Tuning an antibody Fv against blasticidin-S deaminase

The target was blasticidin-S deaminase from Roseobacteraceae: MTAPLRLDPTYAAAVAEARRFIAENQRGEWHTVACVVLTASGARFVGMNLDSTLPRASVCAEPVAIGMALAANPDDRVTFVAAVNRRGQVIPPCGPCRELMLDYAPSAEVAVPSDEDFAVRPMAALMPSAYKHDRRKP

The starting Fv, with its heavy chain (HC) and light chain (LC) each numbered sequentially, was: VH: EVQLVQSGAEVKKPGSSVKVSCKASGGTFSRYAISWVRQAPGQGLEWMGVIFPYDGDTNYAQKFQGRVTITADESTSTAYMELSSLRSEDTAVYYCARGDYALLYFDYWGQGTLVTVSS VL: NFMLTQPHSVSESPGKTVTISCTRSSGSILTNPVQWYQQRPGSAPTTVIYEHNYRASGVPDRFSGSIDSSSNSASLTISGLKTEDEADYYCQSQIITREIWVFGGGTKLTVL

Computed backbone of the complex, before any changes:
Amino acid sequence: MTAPLRLDPTYAAAVAEARRFIAENQRGEWHTVACVVLTASGARFVGMNLDSTLPRASVCAEPVAIGMALAANPDDRVTFVAAVNRRGQVIPPCGPCRELMLDYAPSAEVAVPSDEDFAVRPMAALMPSAYKHDRRKP
Amino acid sequence: EVQLVQSGAEVKKPGSSVKVSCKASGGTFSRYAISWVRQAPGQGLEWMGVIFPYDGDTNYAQKFQGRVTITADESTSTAYMELSSLRSEDTAVYYCARGDYALLYFDYWGQGTLVTVSS
Amino acid sequence: NFMLTQPHSVSESPGKTVTISCTRSSGSILTNPVQWYQQRPGSAPTTVIYEHNYRASGVPDRFSGSIDSSSNSASLTISGLKTEDEADYYCQSQIITREIWVFGGGTKLTVL
């Protein structure tokens, strides 16, 4: 008997939207990653990265998409984050993005690569030894 | 208009190699991935591998690993598939197919190239 | 890797509706969208359905695609069958993380 299906259709649809977005908008050395964000209110936002000649001035797609969601409704809660590269592959958030997401999307689930394409993990699982000080934002 | 035009039919002896070309027109060549798919007589479609012309990266189906080489020449908008150590079971029509870098599907197909391997 | 299984052949009368199934052997049909291609004898394949249920340009709306996560399968449905619909039909999916593409075995549609 085939194992039960475990993927949430809403998450699969969101990833598909990010794939279509980056396929239509990718431009080498400028925009190569899209990020989709879902919120508790049911809103959906897609952002893309901003590559810069100076690498430290570049902005990842995740902060862009999270910023869009919170600008639209500051009281909303980010529930799902997925980033895809221009080959359509789900990629994990980089270190700085993980720190930002612990601050602004701590209860979100995150798409990460897997052998079957992608899997979903809680944000806390991506930073198992993260700094746990009272100064961390809620 | 997007078009993929392949090189003509070939007859090869067992043990030799074949190199099939696929010239793309329309659109920006480096924006799309090129896959090669073959079809033996009376059989289904079988994916062989892909090239991403932007950086030349490739991936091959396990069955063909070590025998297939896919290359691309951006200056001529042409992809190539070379299959070595040919056997009679490699007799097939070989197609190139184009897809967006998101690579969920093939949007355009070449006309196909018949390769016949016989002694 | 997974396999996509299709019936070898299906047949139906003009004006009727036919459904061609495509069952994925392992992993979720939802993670990797399914495409459908039509191939007439002697011709290259052409895209009919992409991303489960979107029709390619020029494809009549009597062609539709769907998925069923409980059976882990995709379906191509052709209503109002015409004799010109006789062809081989292939489903296709992929594992994008590993850059692997997978075709179903193909289904010969006969319109009697």

All structures and effects on binding described here were computed, not measured in an experiment.

The first mutant carried HC Y54F, in CDR-H2, where the tyrosine lay against target Arg86. It was predicted to bind far less tightly than the starting design. The modelled complex had no reliable pose, so there were no new contacts to inspect. Phenylalanine is tyrosine without the hydroxyl, which suggested that this small polar group mattered here. The starting design remained the current lead.

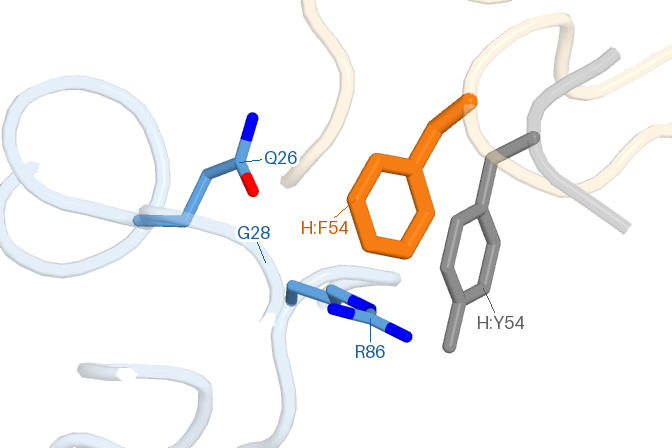
HC Y54F is shown with the old side chain in gray, the new one in orange, and target Gln26, Gly28 and Arg86 in blue. Each close-up shows one of several predicted models, with close polar atoms joined by dashes; a bond that most other predictions lack is treated as absent in the text.

LC E99L changed a CDR-L3 glutamate that formed a salt bridge with target Arg87 and a hydrogen bond with target Gln89. The substitution was predicted to impair binding severely, and the Fv could not be placed on the target with confidence. Leucine's side chain can make neither polar contact, and the starting design may have depended on them.

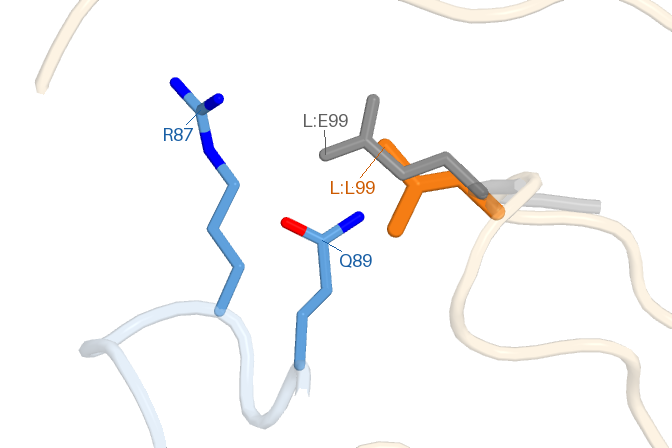
LC E99L is shown beside target Arg87 and Gln89.

In CDR-L2, LC E51W replaced a glutamate that rested against target Arg20 and paired with its charge. The mutant's computed affinity sank below that of the current lead. Its pose was too uncertain to show why, though trading a salt bridge for a bulky indole ring was a plausible cause.

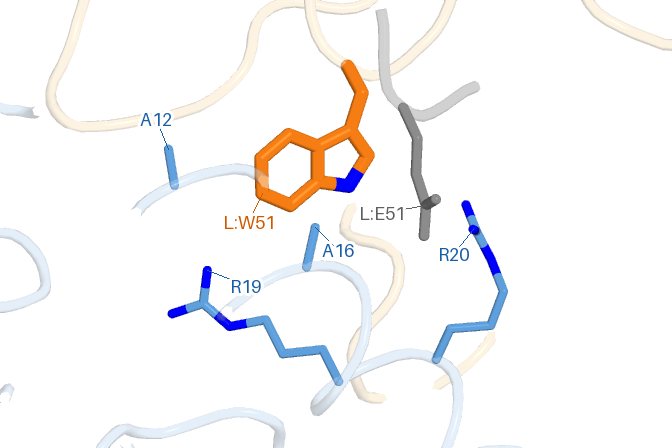
LC E51W is shown near target Ala12, Ala16, Arg19 and Arg20.

HC D100P altered CDR-H3 where an aspartate sat against Ala23, on a target helix. The modelled interface came out better, and this mutant became the current lead. The proline itself only grazed Ala23, but contacts shifted elsewhere. HC Tyr54 reached target Gly28, HC Asp55 gained a salt bridge to target Arg86, and LC Thr97 moved its hydrogen bond from the backbone of target Asp117 to that of Asp115. Proline may have helped by restraining the loop, or by removing a charge from beside a nonpolar methyl group.

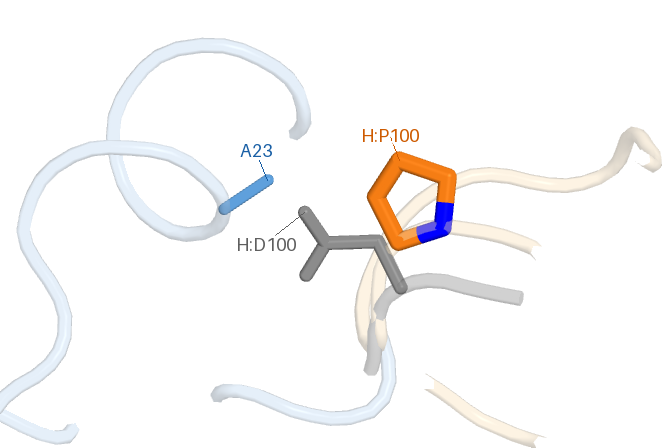
HC D100P is shown next to target Ala23.

Next came LC T31I, in CDR-L1, where the threonine touched target Asp117. This mutant was predicted to bind more tightly than the current lead, and the substitution was kept alongside HC D100P. Isoleucine held on to the Asp117 contact and also reached target Phe118. Both side chains branch close to the backbone, but isoleucine is longer and nonpolar, which probably made it a better partner for the aromatic ring.

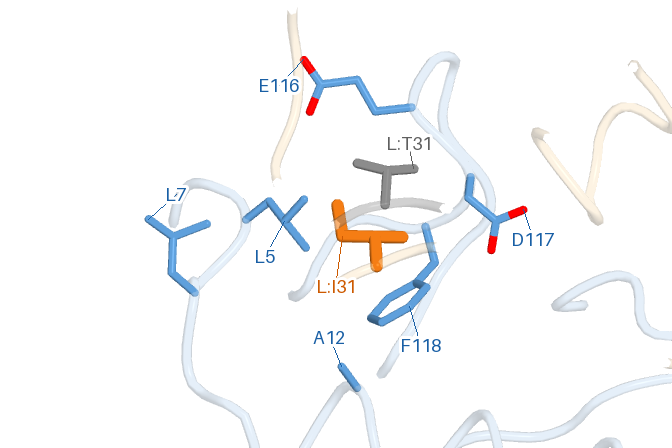
LC T31I is shown among target residues including Leu7, Asp117 and Phe118.

The following mutant combined HC D57I + LC E51Q + LC E99Q. Each old residue formed a salt bridge with the target: HC Asp57, in CDR-H2, with Arg87, LC Glu51 with Arg20, and LC Glu99 with Arg87. Asp57 also lay against its arginine, while Glu99 touched and hydrogen-bonded to target Gln89. Together the substitutions were predicted to improve binding, and all three were carried forward.

HC Ile57 still leaned on target Arg87, LC Gln51 only brushed target Arg20, and LC Gln99 touched target Gln89 without the hydrogen bond. These contacts did not explain the gain, since the salt bridges were gone and nothing replaced them. One possibility is that the acidic groups paid more to shed water than they recovered by pairing with arginine. None of the substitutions was tried alone, so none could be given the credit.

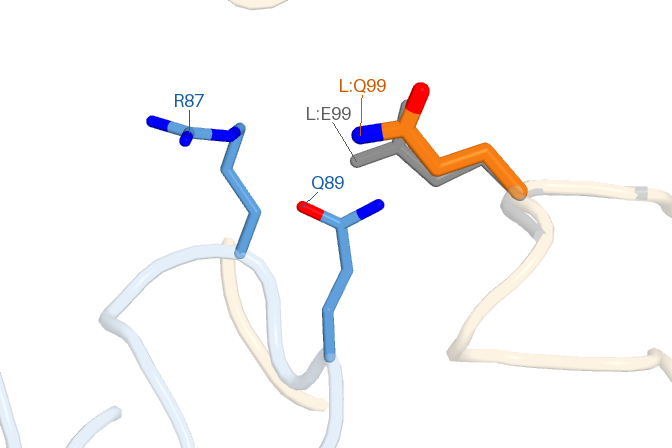
LC E99Q is shown with target Arg87 and Gln89.

HC Y54F was then tried on the current lead, in which the tyrosine contacted target Gly28 as well as Arg86. Predicted affinity fell. This time the pose could be read, and phenylalanine kept both contacts, while HC Arg31 switched its hydrogen bond from the backbone of target Gln26 to that of Glu24. Losing in two backgrounds suggested that the hydroxyl suited this polar patch, although no specific bond accounted for its value.

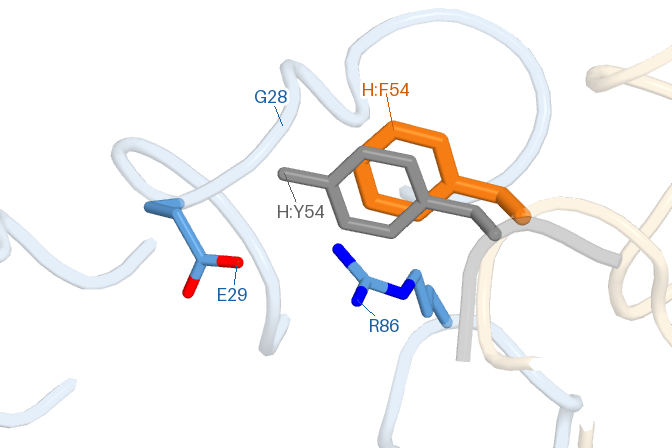
HC Y54F is shown beside target Gly28, Glu29 and Arg86.

HC Y101F made the same chemical change in CDR-H3, at a tyrosine lying against target Arg86 and Arg87. The computed interface was worse than that of the current lead. The new ring kept Arg86 but touched target Gln26 in place of Arg87, and LC Asn32 picked up packing against target Asp117. The hydroxyl may have helped hold the ring against both arginines.

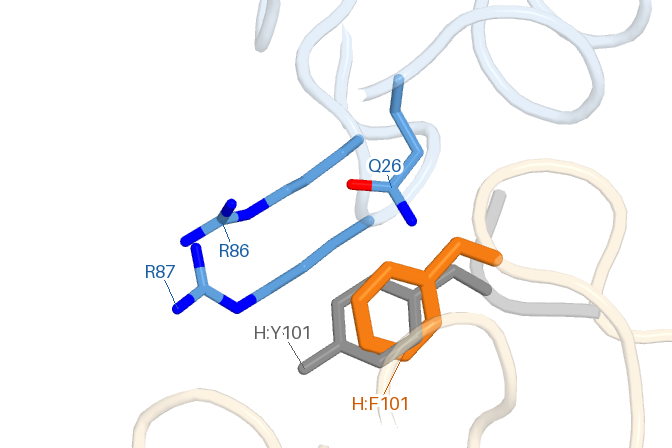
HC Y101F is shown with target Gln26, Arg86 and Arg87.

HC I57W put a tryptophan in CDR-H2 where isoleucine leaned on target Arg87. This mutant was expected to bind far less tightly than the current lead. Tryptophan still touched Arg87, but HC Tyr101 lost its contact with that residue, HC Asp55 lost its salt bridge to target Arg86, and LC Gly27 lost a backbone hydrogen bond to target Glu116. New contacts with target Glu24, Gln89 and Ser114 did not compensate. The large ring probably disturbed the arrangement of side chains around the two arginines.

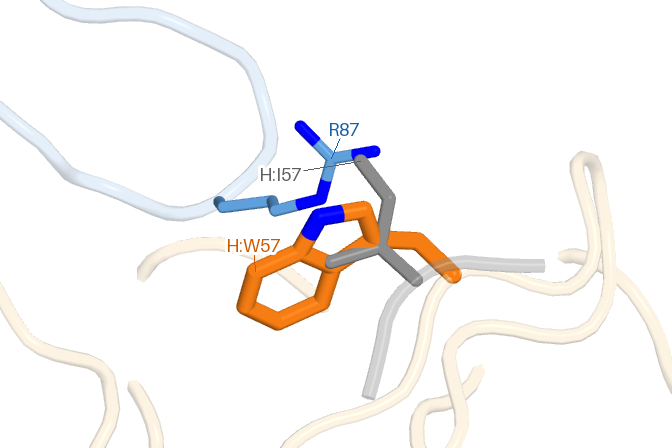
HC I57W is shown against target Arg87.

Back in CDR-L3, LC Q99L replaced the glutamine that rested on target Gln89. The substitution improved predicted binding and joined the current lead. Leucine touched the same residue, and since glutamine had made no hydrogen bond to the target there, a nonpolar side chain may have provided that packing at a lower cost in shed water.

Leucine at this position had fared very badly in the starting design. There it displaced a glutamate with working polar contacts, whereas here those contacts were already gone and other substitutions may have steadied the interface. The verdict on a residue can depend on both what it replaces and what surrounds it.

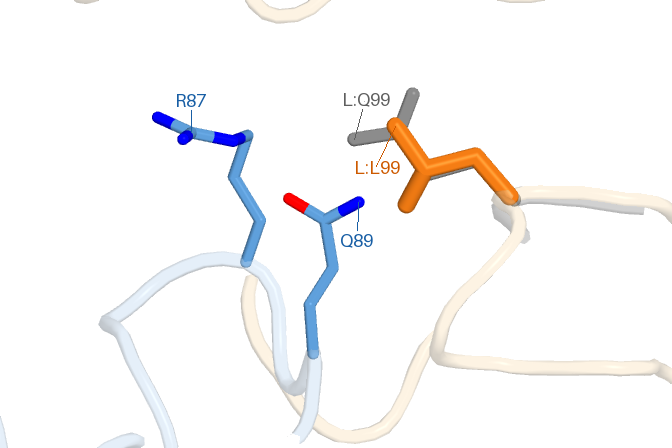
LC Q99L is shown near target Arg87 and Gln89.

LC L99Y then exchanged that leucine, with its contact to target Gln89, for tyrosine. Modelled affinity dropped below that of the current lead. Tyrosine touched and hydrogen-bonded to both target Arg87 and Gln89, and LC Asn32 gained packing against target Asp117, but the backbone of LC Ile96 lost its hydrogen bond to Asp117. Fitting the ring may have shifted CDR-L3 at a cost that the extra contacts could not repay.

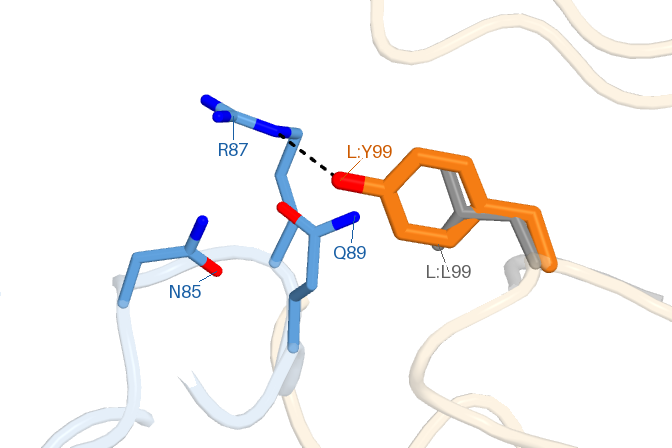
LC L99Y is shown with target Asn85, Arg87 and Gln89.

In CDR-H1, HC R31F changed an arginine that made only glancing contact with target Ala23 and Gln26. The predicted interface was poorer than the current lead's. Phenylalanine found no consistent partner on the target. A flexible polar side chain probably suited this edge better, as the arginine had reached the target backbone in several other models.

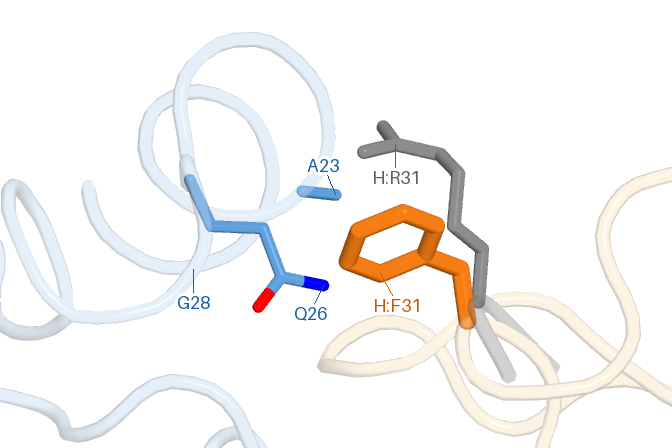
HC R31F is shown near target Ala23, Gln26 and Gly28.

HC F52Y added a hydroxyl to a CDR-H2 ring that lay against target Arg87. The mutant was predicted to bind much more weakly than the current lead. The ring kept its contact, and the losses appeared in CDR-L3: LC Ile95 no longer touched target Asp117, LC Ile96 lost its backbone hydrogen bond to that residue, and LC Thr97 lost its hydrogen bond to target Arg19. Making room for the hydroxyl may have nudged the neighbouring loop or tilted the Fv.

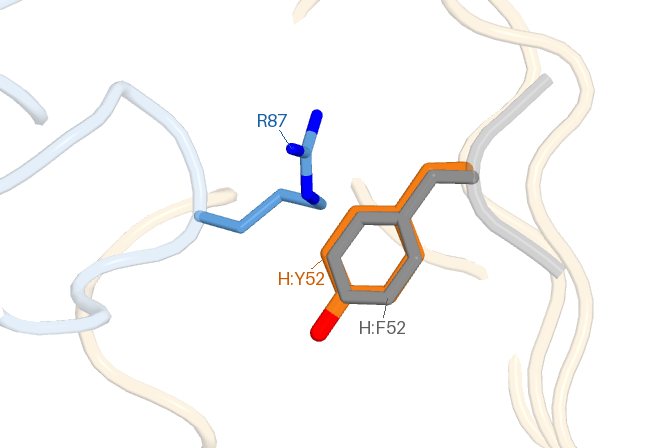
HC F52Y is shown beside target Arg87.

LC G27F placed a phenylalanine in CDR-L1, at a glycine that just skimmed target Glu116. It was predicted to weaken binding greatly. The ring settled against Glu116, and HC Arg31 gained a hydrogen bond to the backbone of target Glu24. However, LC Thr97 lost its contact with target Gln89 and its hydrogen bonds to target Arg19 and the backbone of target Val90. Glycine's small size or backbone freedom may have been needed to seat the light-chain loops.

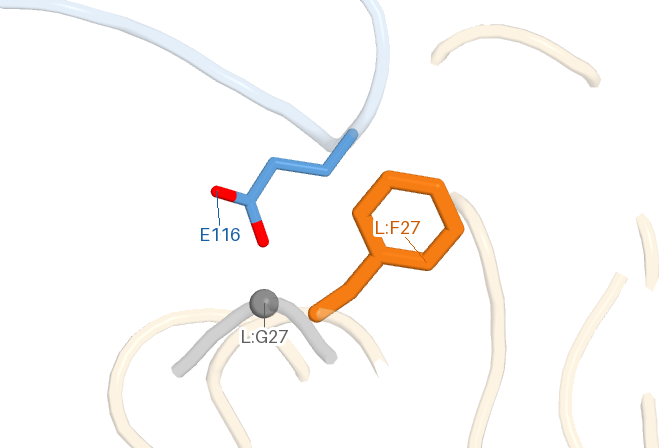
LC G27F is shown next to target Glu116.

The best design overall carried HC D57I + HC D100P + LC T31I + LC E51Q + LC E99L. It had a confidently modelled interface and was predicted to bind far better than the start. Its sequence was: VH: EVQLVQSGAEVKKPGSSVKVSCKASGGTFSRYAISWVRQAPGQGLEWMGVIFPYDGITNYAQKFQGRVTITADESTSTAYMELSSLRSEDTAVYYCARGPYALLYFDYWGQGTLVTVSS VL: NFMLTQPHSVSESPGKTVTISCTRSSGSILINPVQWYQQRPGSAPTTVIYQHNYRASGVPDRFSGSIDSSSNSASLTISGLKTEDEADYYCQSQIITRLIWVFGGGTKLTVL

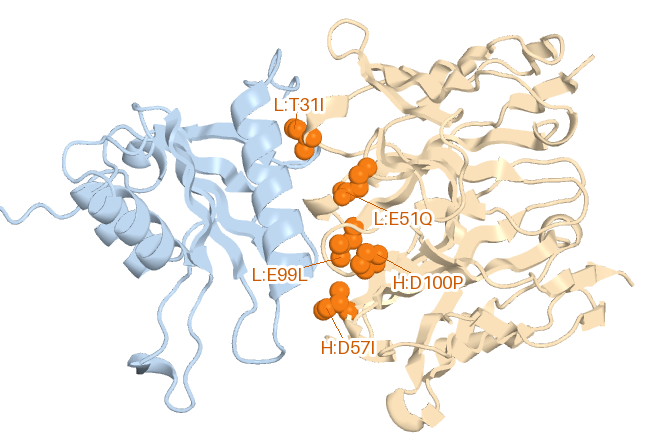
The whole final complex is shown with the target in pale blue, the binder in pale orange, and the side chains that differ from the start as orange spheres.

The predictions favored a binder that surrounded the target's Arg86 and Arg87 loop with HC Phe52, Tyr54, Ile57 and Tyr101, while HC Asp55 paired with both charges. The choice of ring was specific: tyrosine at HC 54 and 101, and phenylalanine at HC 52. Near the target helix bearing Arg19, Arg20 and Ala23, they favored proline at HC 100, with HC Ala102 and Leu103 supplying nonpolar packing.

On the light chain, they favored isoleucine at LC 31, against target Leu7, Asp117 and Phe118, with polar LC Asn32 bonding to Asp117. LC Ile95 through Arg98 carried a network of packing and hydrogen bonds, centred on Thr97, that reached target Arg19 and the loops around Gln89 and Asp117. Leucine was preferred at LC 99, but only in the later background, after the acids at HC 57, LC 51 and LC 99 had been neutralized together.

The predictions disfavored new aromatic bulk at HC 31 and 57 and at LC 27, 51 and 99. Even where a larger ring gained contacts of its own, they preferred the smaller residue that left the surrounding interface intact.